Interviewer: Which surface does this antibody Fv cover on its target, a phage protein containing a mechanosensitive ion channel MscS domain?

Designer: A patch of strands and loops, where lysines and arginines surround hydrophobic side chains. All structures and outcomes here are computed, not measured.

Interviewer: The target sequence is: MLNLTDIRSTIISGHLSNEELDTLQTAITFARNQIAKRNTRSFIKGDTVKFTSNRNGVEHRGTVEKVGIKNIVVRTHVGLYRVPANMIEGY

The starting heavy chain (HC) and light chain (LC), each numbered sequentially, are: VH: EVQLVESGGGLVQPGGSLRLSCAASGFTISNADMHWVRQAPGKGLEWVAYIDVDEGDTYYADSVKGRFTISADTSKNTAYLQMNSLRAEDTAVYYCARQLFDDDGGIELMAGLGYWGQGTLVTVSS VL: DIQMTQSPSSLSASVGDRVTITCRASQSIRNAVAWYQQKPGKAPKLLIYSANKLQSGVPSRFSGSRSGTDFTLTISSLQPEDFATYYCQQLRDGPTTFGQGTKVEIK

What comes of tyrosine in place of HC Asp104, with leucine in place of HC Ile107?

Designer: Both sit in CDR-H3. Asp104 hydrogen-bonds to target Ser53 and salt-bridges Arg55, while Ile107 nestles among target Phe51, Ser53, Tyr81, Val83 and Met87. The predicted effect is negative, and no reliable pose emerges. Lost charge or altered branching could be responsible.

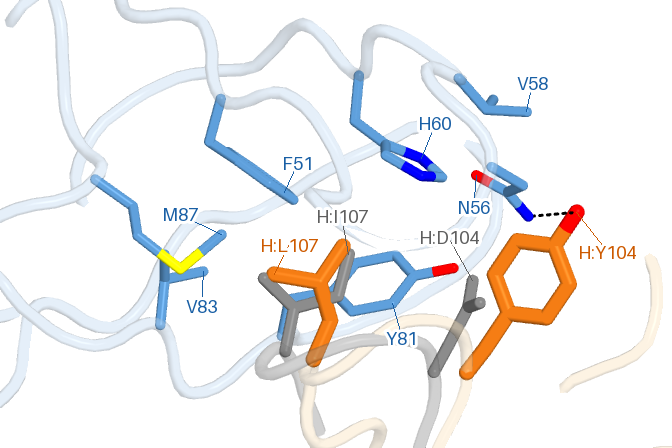
Leucine at HC 107 and tyrosine at HC 104 near target Phe51, His60 and Tyr81, with old side chains gray, new ones orange and target residues blue. These views use one predicted model apiece and draw its polar contacts as dashes; only those that persist from model to model count as bonds in the text.

Interviewer: And glycine in place of HC Leu109?

Designer: This CDR-H3 leucine rests on target Gly79 and Tyr81. The calculation strongly disfavors the mutant and cannot place it confidently. Glycine probably sacrifices hydrophobic contact and loosens the loop.

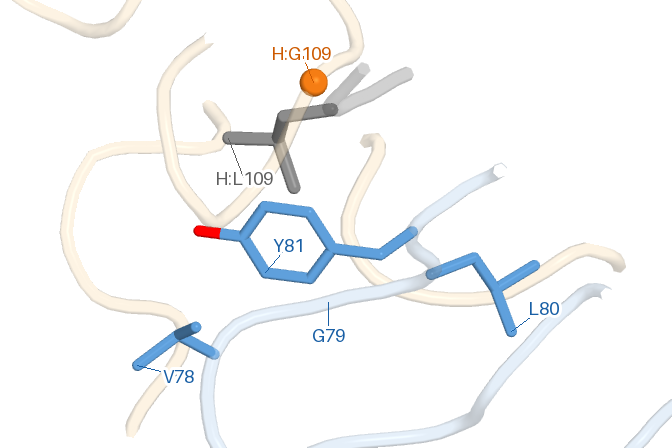
Glycine at HC 109, overlaid on the parent pose, near target Gly79 and Tyr81.

Interviewer: What about glutamate in place of HC Asp52 and tryptophan in place of HC Ile107?

Designer: Asp52, in CDR-H2, pairs with target Lys66, and Ile107 occupies the hydrophobic patch. The mutant is inferior by the score, with no dependable pose. Tryptophan may be too bulky, or glutamate too long.

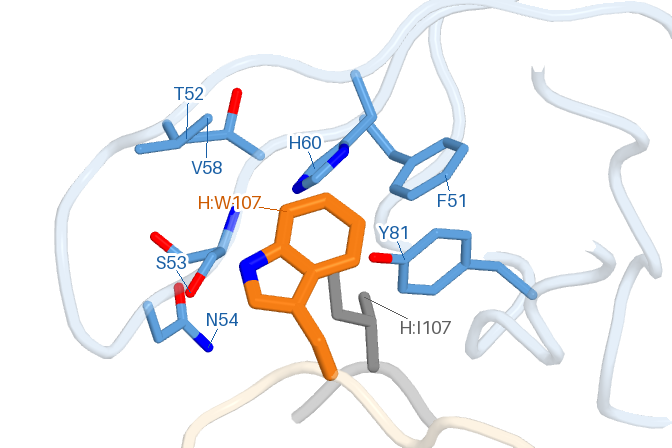
Tryptophan at HC 107, overlaid on the parent pose, near target Phe51 and Tyr81.

Interviewer: Take aspartate in place of LC Asn31 and tyrosine in place of LC Arg92.

Designer: Asn31, in CDR-L1, has no stable contact. Arg92, in CDR-L3, lies against target His77, Val78 and Gly79 and hydrogen-bonds to the His77 backbone, but sits near the like-charged Arg75. This is a predicted gain, and the mutant becomes the parent sequence. Tyr92 packs against Arg75, Asp31 grazes His77 and Val78, and HC Asp52 gains a salt bridge to target Arg82. Relief of charge repulsion is plausible, though neither mutation is isolated.

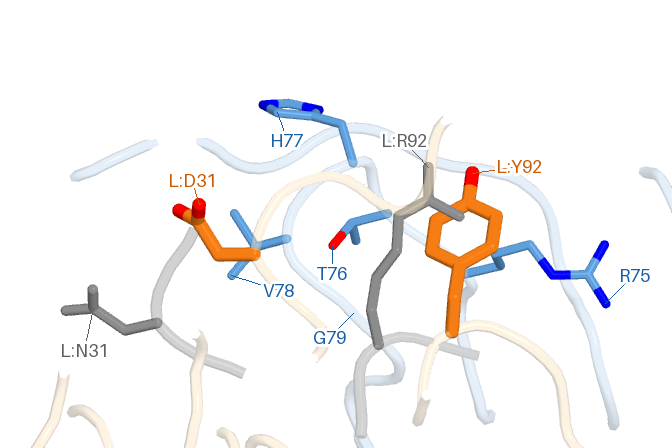
Tyrosine at LC 92 and aspartate at LC 31 near target Arg75, His77 and Val78.

Interviewer: How about phenylalanine in place of HC Gly105 and leucine in place of HC Glu108?

Designer: In CDR-H3, Gly105 hydrogen-bonds through its backbone to target Asn54. Glu108 holds target Arg82 by a backbone hydrogen bond, packing and a salt bridge. The predicted loss is large, and the pose uncertain. Phenylalanine may crowd the loop, and leucine offers arginine no polar side chain.

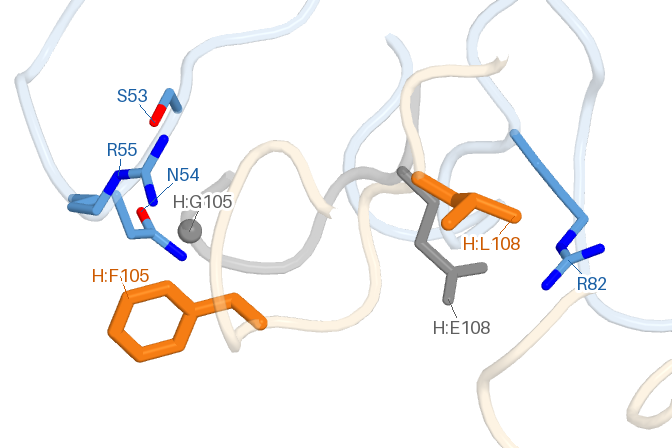
Phenylalanine at HC 105 and leucine at HC 108 near target Asn54 and Arg82.

Interviewer: Suppose we put leucine in place of HC Asp57 and methionine in place of HC Phe101.

Designer: Asp57, in CDR-H2, salt-bridges target Lys66, while Phe101, in CDR-H3, leans on target Arg82. By the score this is far inferior, and no convincing complex forms. Both basic residues may miss their partners, an acid and an aromatic ring.

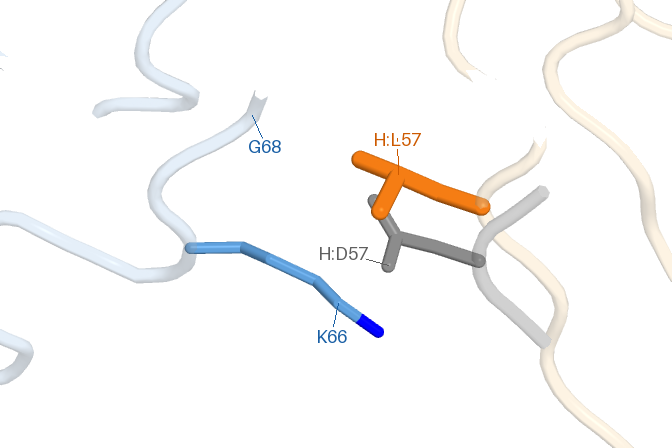
Leucine at HC 57 near target Lys66 and Gly68.

Interviewer: What does asparagine in place of LC Gly94 do?

Designer: This CDR-L3 glycine makes no lasting target contact. The predicted effect is neutral, so the parent sequence stays. Asparagine finds no partner either, which may explain the tolerance, although LC Asp31 picks up a backbone hydrogen bond with target His77.

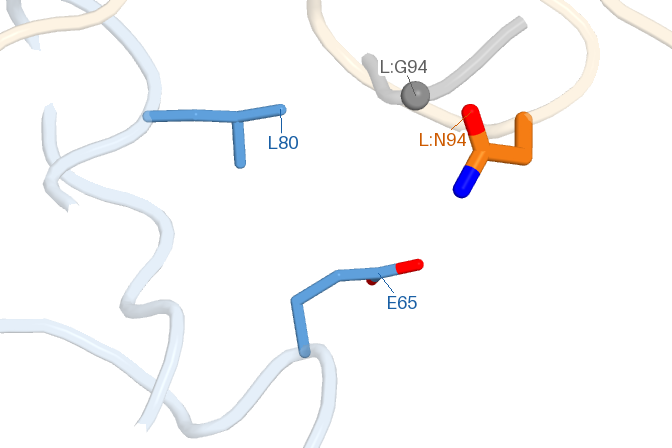
Asparagine at LC 94 near target Glu65 and Leu80.

Interviewer: And proline in place of HC Phe101, with lysine in place of LC Ala32?

Designer: Phe101 covers target Arg82, and Ala32, in CDR-L1, just brushes target Val78 and Gly79. The calculation heavily disfavors the pair and gives no trustworthy pose. Proline removes the aromatic ring and may distort CDR-H3, while lysine brings bulk and positive charge toward a basic surface.

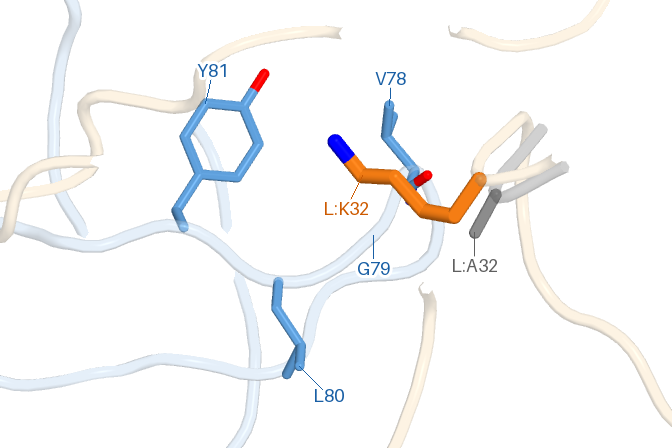
Lysine at LC 32, overlaid on the parent pose, near target Val78 and Gly79.

Interviewer: Consider tyrosine in place of HC Ile107 and proline in place of LC Gly94.

Designer: Ile107 sits against target Phe51, Val83 and their neighbors, whereas Gly94 has no regular partner. The predicted effect is strongly negative, with the binding position unresolved. The patch may not accommodate a ring, or proline may strain CDR-L3.

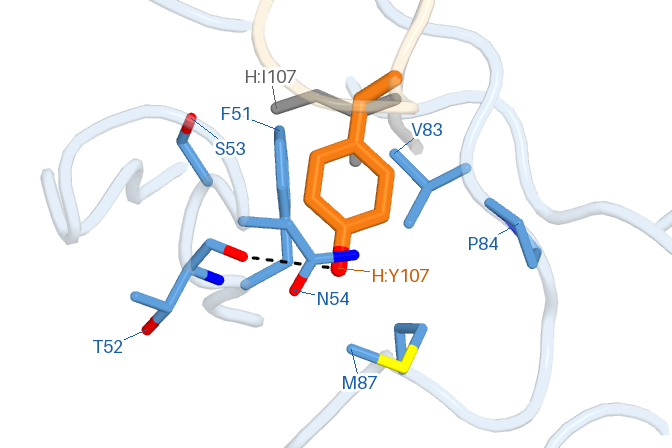
Tyrosine at HC 107 near target Phe51, Val83 and Met87.

Interviewer: What happens with tyrosine in place of HC Glu55 and isoleucine in place of HC Leu109?

Designer: Glu55, in CDR-H2, lies against target Gly68 and hydrogen-bonds to the backbone of Ile69, Lys70 and Asn71, plus the Asn71 side chain. Leu109 contacts target Val78, Gly79 and Tyr81. A large predicted loss follows, without a settled pose. Tyrosine probably cannot reproduce the carboxylate's network, and isoleucine's different shape may contribute.

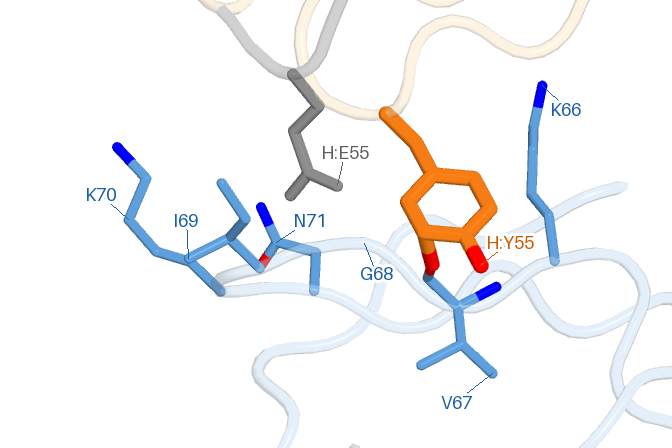
Tyrosine at HC 55 near target Gly68, Ile69, Lys70 and Asn71.

Interviewer: How does threonine in place of HC Ile107 fare alongside glutamate in place of LC Asp31?

Designer: Ile107 spans the hydrophobic patch, while Asp31 only skims target His77 and Val78. The mutant is far inferior by the score. Thr107 keeps Phe51, Val83 and Met87 but loses Ser53 and Tyr81, and Glu31 gains packing and a backbone hydrogen bond with His77. HC Asp104 trades its bridge to target Arg55 for a hydrogen bond to His60, and HC Met110 reaches target Val73. Poorer filling of the patch and the lost bridge may outweigh the additions.

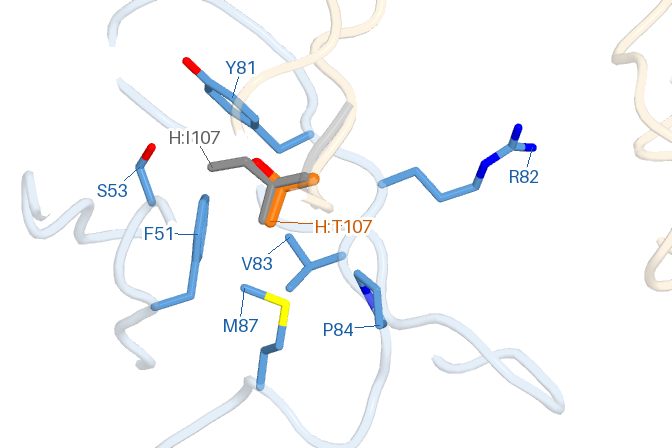
Threonine at HC 107 near target Phe51, Tyr81, Val83 and Met87.

Interviewer: And glutamate in place of LC Arg30?

Designer: This CDR-L1 arginine rests against target His77. The calculation favors the mutation, which enters the parent sequence. Glu30 keeps that contact, while LC Asp31 and LC Ser50 gain hydrogen bonds to the target backbone at His77 and Val78, respectively. HC Glu108 stops packing against target Arg82. No new salt bridge appears, so the benefit may reflect a better overall charge match.

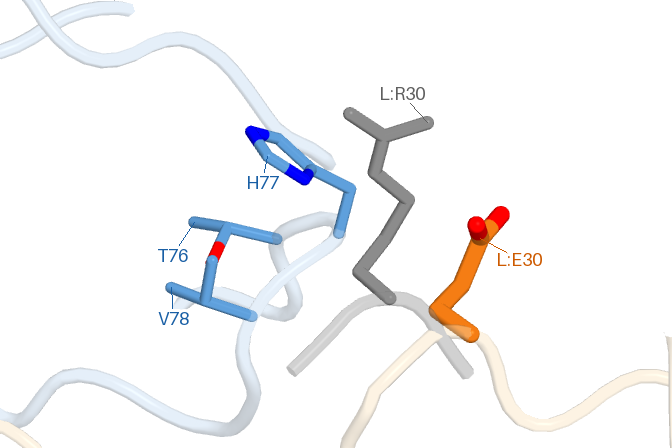
Glutamate at LC 30 near target Thr76, His77 and Val78.

Interviewer: What about arginine in place of HC Glu55?

Designer: Glu55 grips the target loop from Gly68 to Asn71. Here the predicted effect is sharply negative, and no credible pose remains. Backbone NH groups likely need an acceptor, whereas arginine is a donor and brings positive charge near target Lys66 and Lys70.

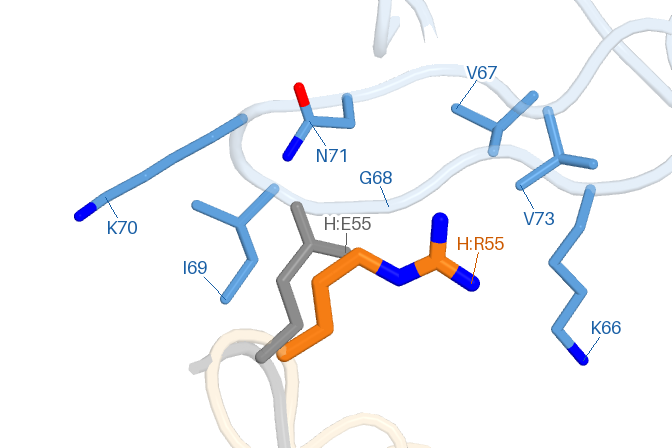
Arginine at HC 55 near target Lys66, Lys70 and Asn71.

Interviewer: Take glutamine in place of HC Glu108 and phenylalanine in place of HC Met110.

Designer: Glu108 salt-bridges target Arg82, and Met110, also in CDR-H3, packs against target Leu80. Each hydrogen-bonds to its partner backbone to backbone. The mutant is superior by the score and becomes the parent sequence. Both backbone bonds survive, Gln108 hydrogen-bonds to Arg82, and Phe110 covers Leu80 and Arg82, though LC Ser50 loses its bond to Val78. Added aromatic packing may compensate for the lost charge, but the contributions cannot be separated.

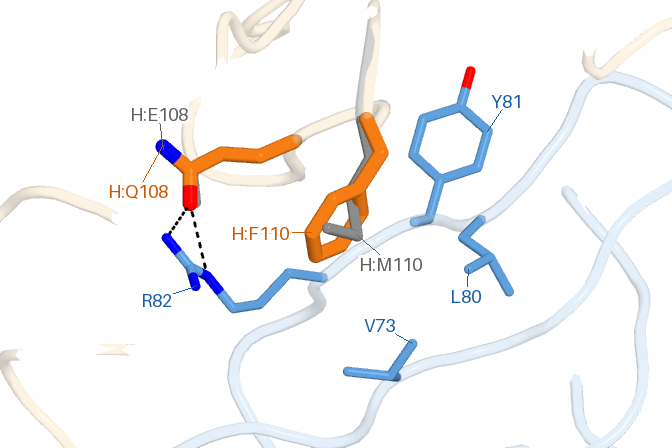
Phenylalanine at HC 110 and glutamine at HC 108 near target Leu80 and Arg82.

Interviewer: What follows from threonine in place of LC Asp93 and methionine in place of LC Gly94?

Designer: Asp93, in CDR-L3, salt-bridges target Arg75 but lies near the acidic Glu65. Gly94 has no steady partner. The result is a predicted loss. Thr93 hydrogen-bonds to both target residues, Met94 engages nothing consistently, and HC Phe110 adds contact with target Tyr81. The salt bridge may be worth more than relieving the repulsion, unless methionine itself hurts.

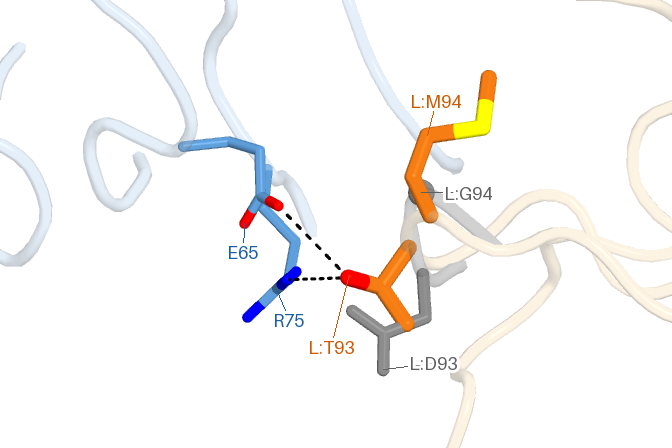
Threonine at LC 93 and methionine at LC 94 near target Glu65 and Arg75.

Interviewer: And asparagine in place of HC Asp52, with asparagine in place of LC Lys53?

Designer: Asp52 now salt-bridges target Arg82, while Lys53, in CDR-L2, makes no persistent contact. The calculation strongly disfavors this mutant. Asn52 scarcely reaches Arg82, and Asn53 stays unengaged. The lost bridge is the likelier cause, perhaps especially with HC 108 already neutral.

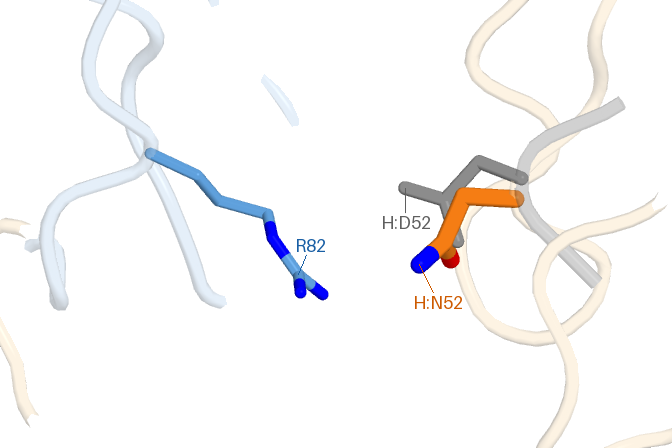
Asparagine at HC 52 near target Arg82.

Interviewer: How about threonine in place of HC Asn31?

Designer: This CDR-H1 asparagine has no stable target contact. The score is essentially unchanged, and the parent sequence stands. HC Phe110 adds contact with target Tyr81, but threonine makes none, probably lying too far away to matter.

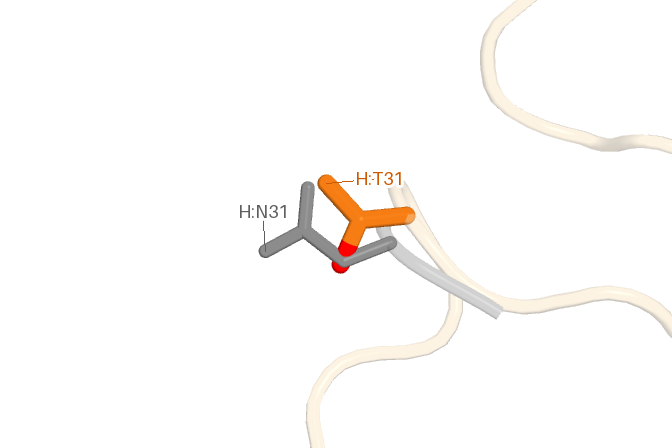
Threonine at HC 31, with no target residue close enough to draw.

Interviewer: Which design comes out best overall?

Designer: The one carrying LC Glu30, Asp31 and Tyr92 with HC Gln108 and Phe110. It is far superior to the start by the score, and its predicted interface is moderately confident. Its sequence is: VH: EVQLVESGGGLVQPGGSLRLSCAASGFTISNADMHWVRQAPGKGLEWVAYIDVDEGDTYYADSVKGRFTISADTSKNTAYLQMNSLRAEDTAVYYCARQLFDDDGGIQLFAGLGYWGQGTLVTVSS VL: DIQMTQSPSSLSASVGDRVTITCRASQSIEDAVAWYQQKPGKAPKLLIYSANKLQSGVPSRFSGSRSGTDFTLTISSLQPEDFATYYCQQLYDGPTTFGQGTKVEIK

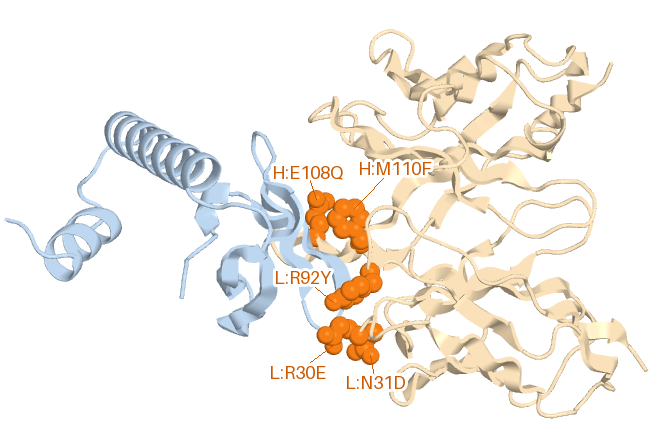
The final complex, with the target pale blue, the binder pale orange and side chains differing from the start as orange spheres.

Interviewer: So what does this target want from a binder?

Designer: The predictions favor acids facing its basic residues: HC Asp33 and Asp52 at target Arg82, HC Asp54 at Lys70, HC Asp57 at Lys66, HC Asp104 at Arg55, and LC Asp93 at Arg75. HC Glu55 supplies acceptors for the target loop around Asn71.

In CDR-H3, they favor isoleucine at 107 on the hydrophobic patch, leucine at 109 against target Tyr81, and aromatic rings at 101 and 110 beside target Arg82. Position 108 can be neutral and polar, at least alongside Phe110, with both backbones bonded to the target strand. On the LC, they favor acids at 30 and 31 and tyrosine at 92.

They disfavor positive charge at HC 55 or LC 30 and stripping the side chain from HC 109. Reshaping HC Ile107 or neutralizing HC Asp52, Asp57, Asp104 or LC Asp93 also looks risky, though that evidence comes only from paired mutations.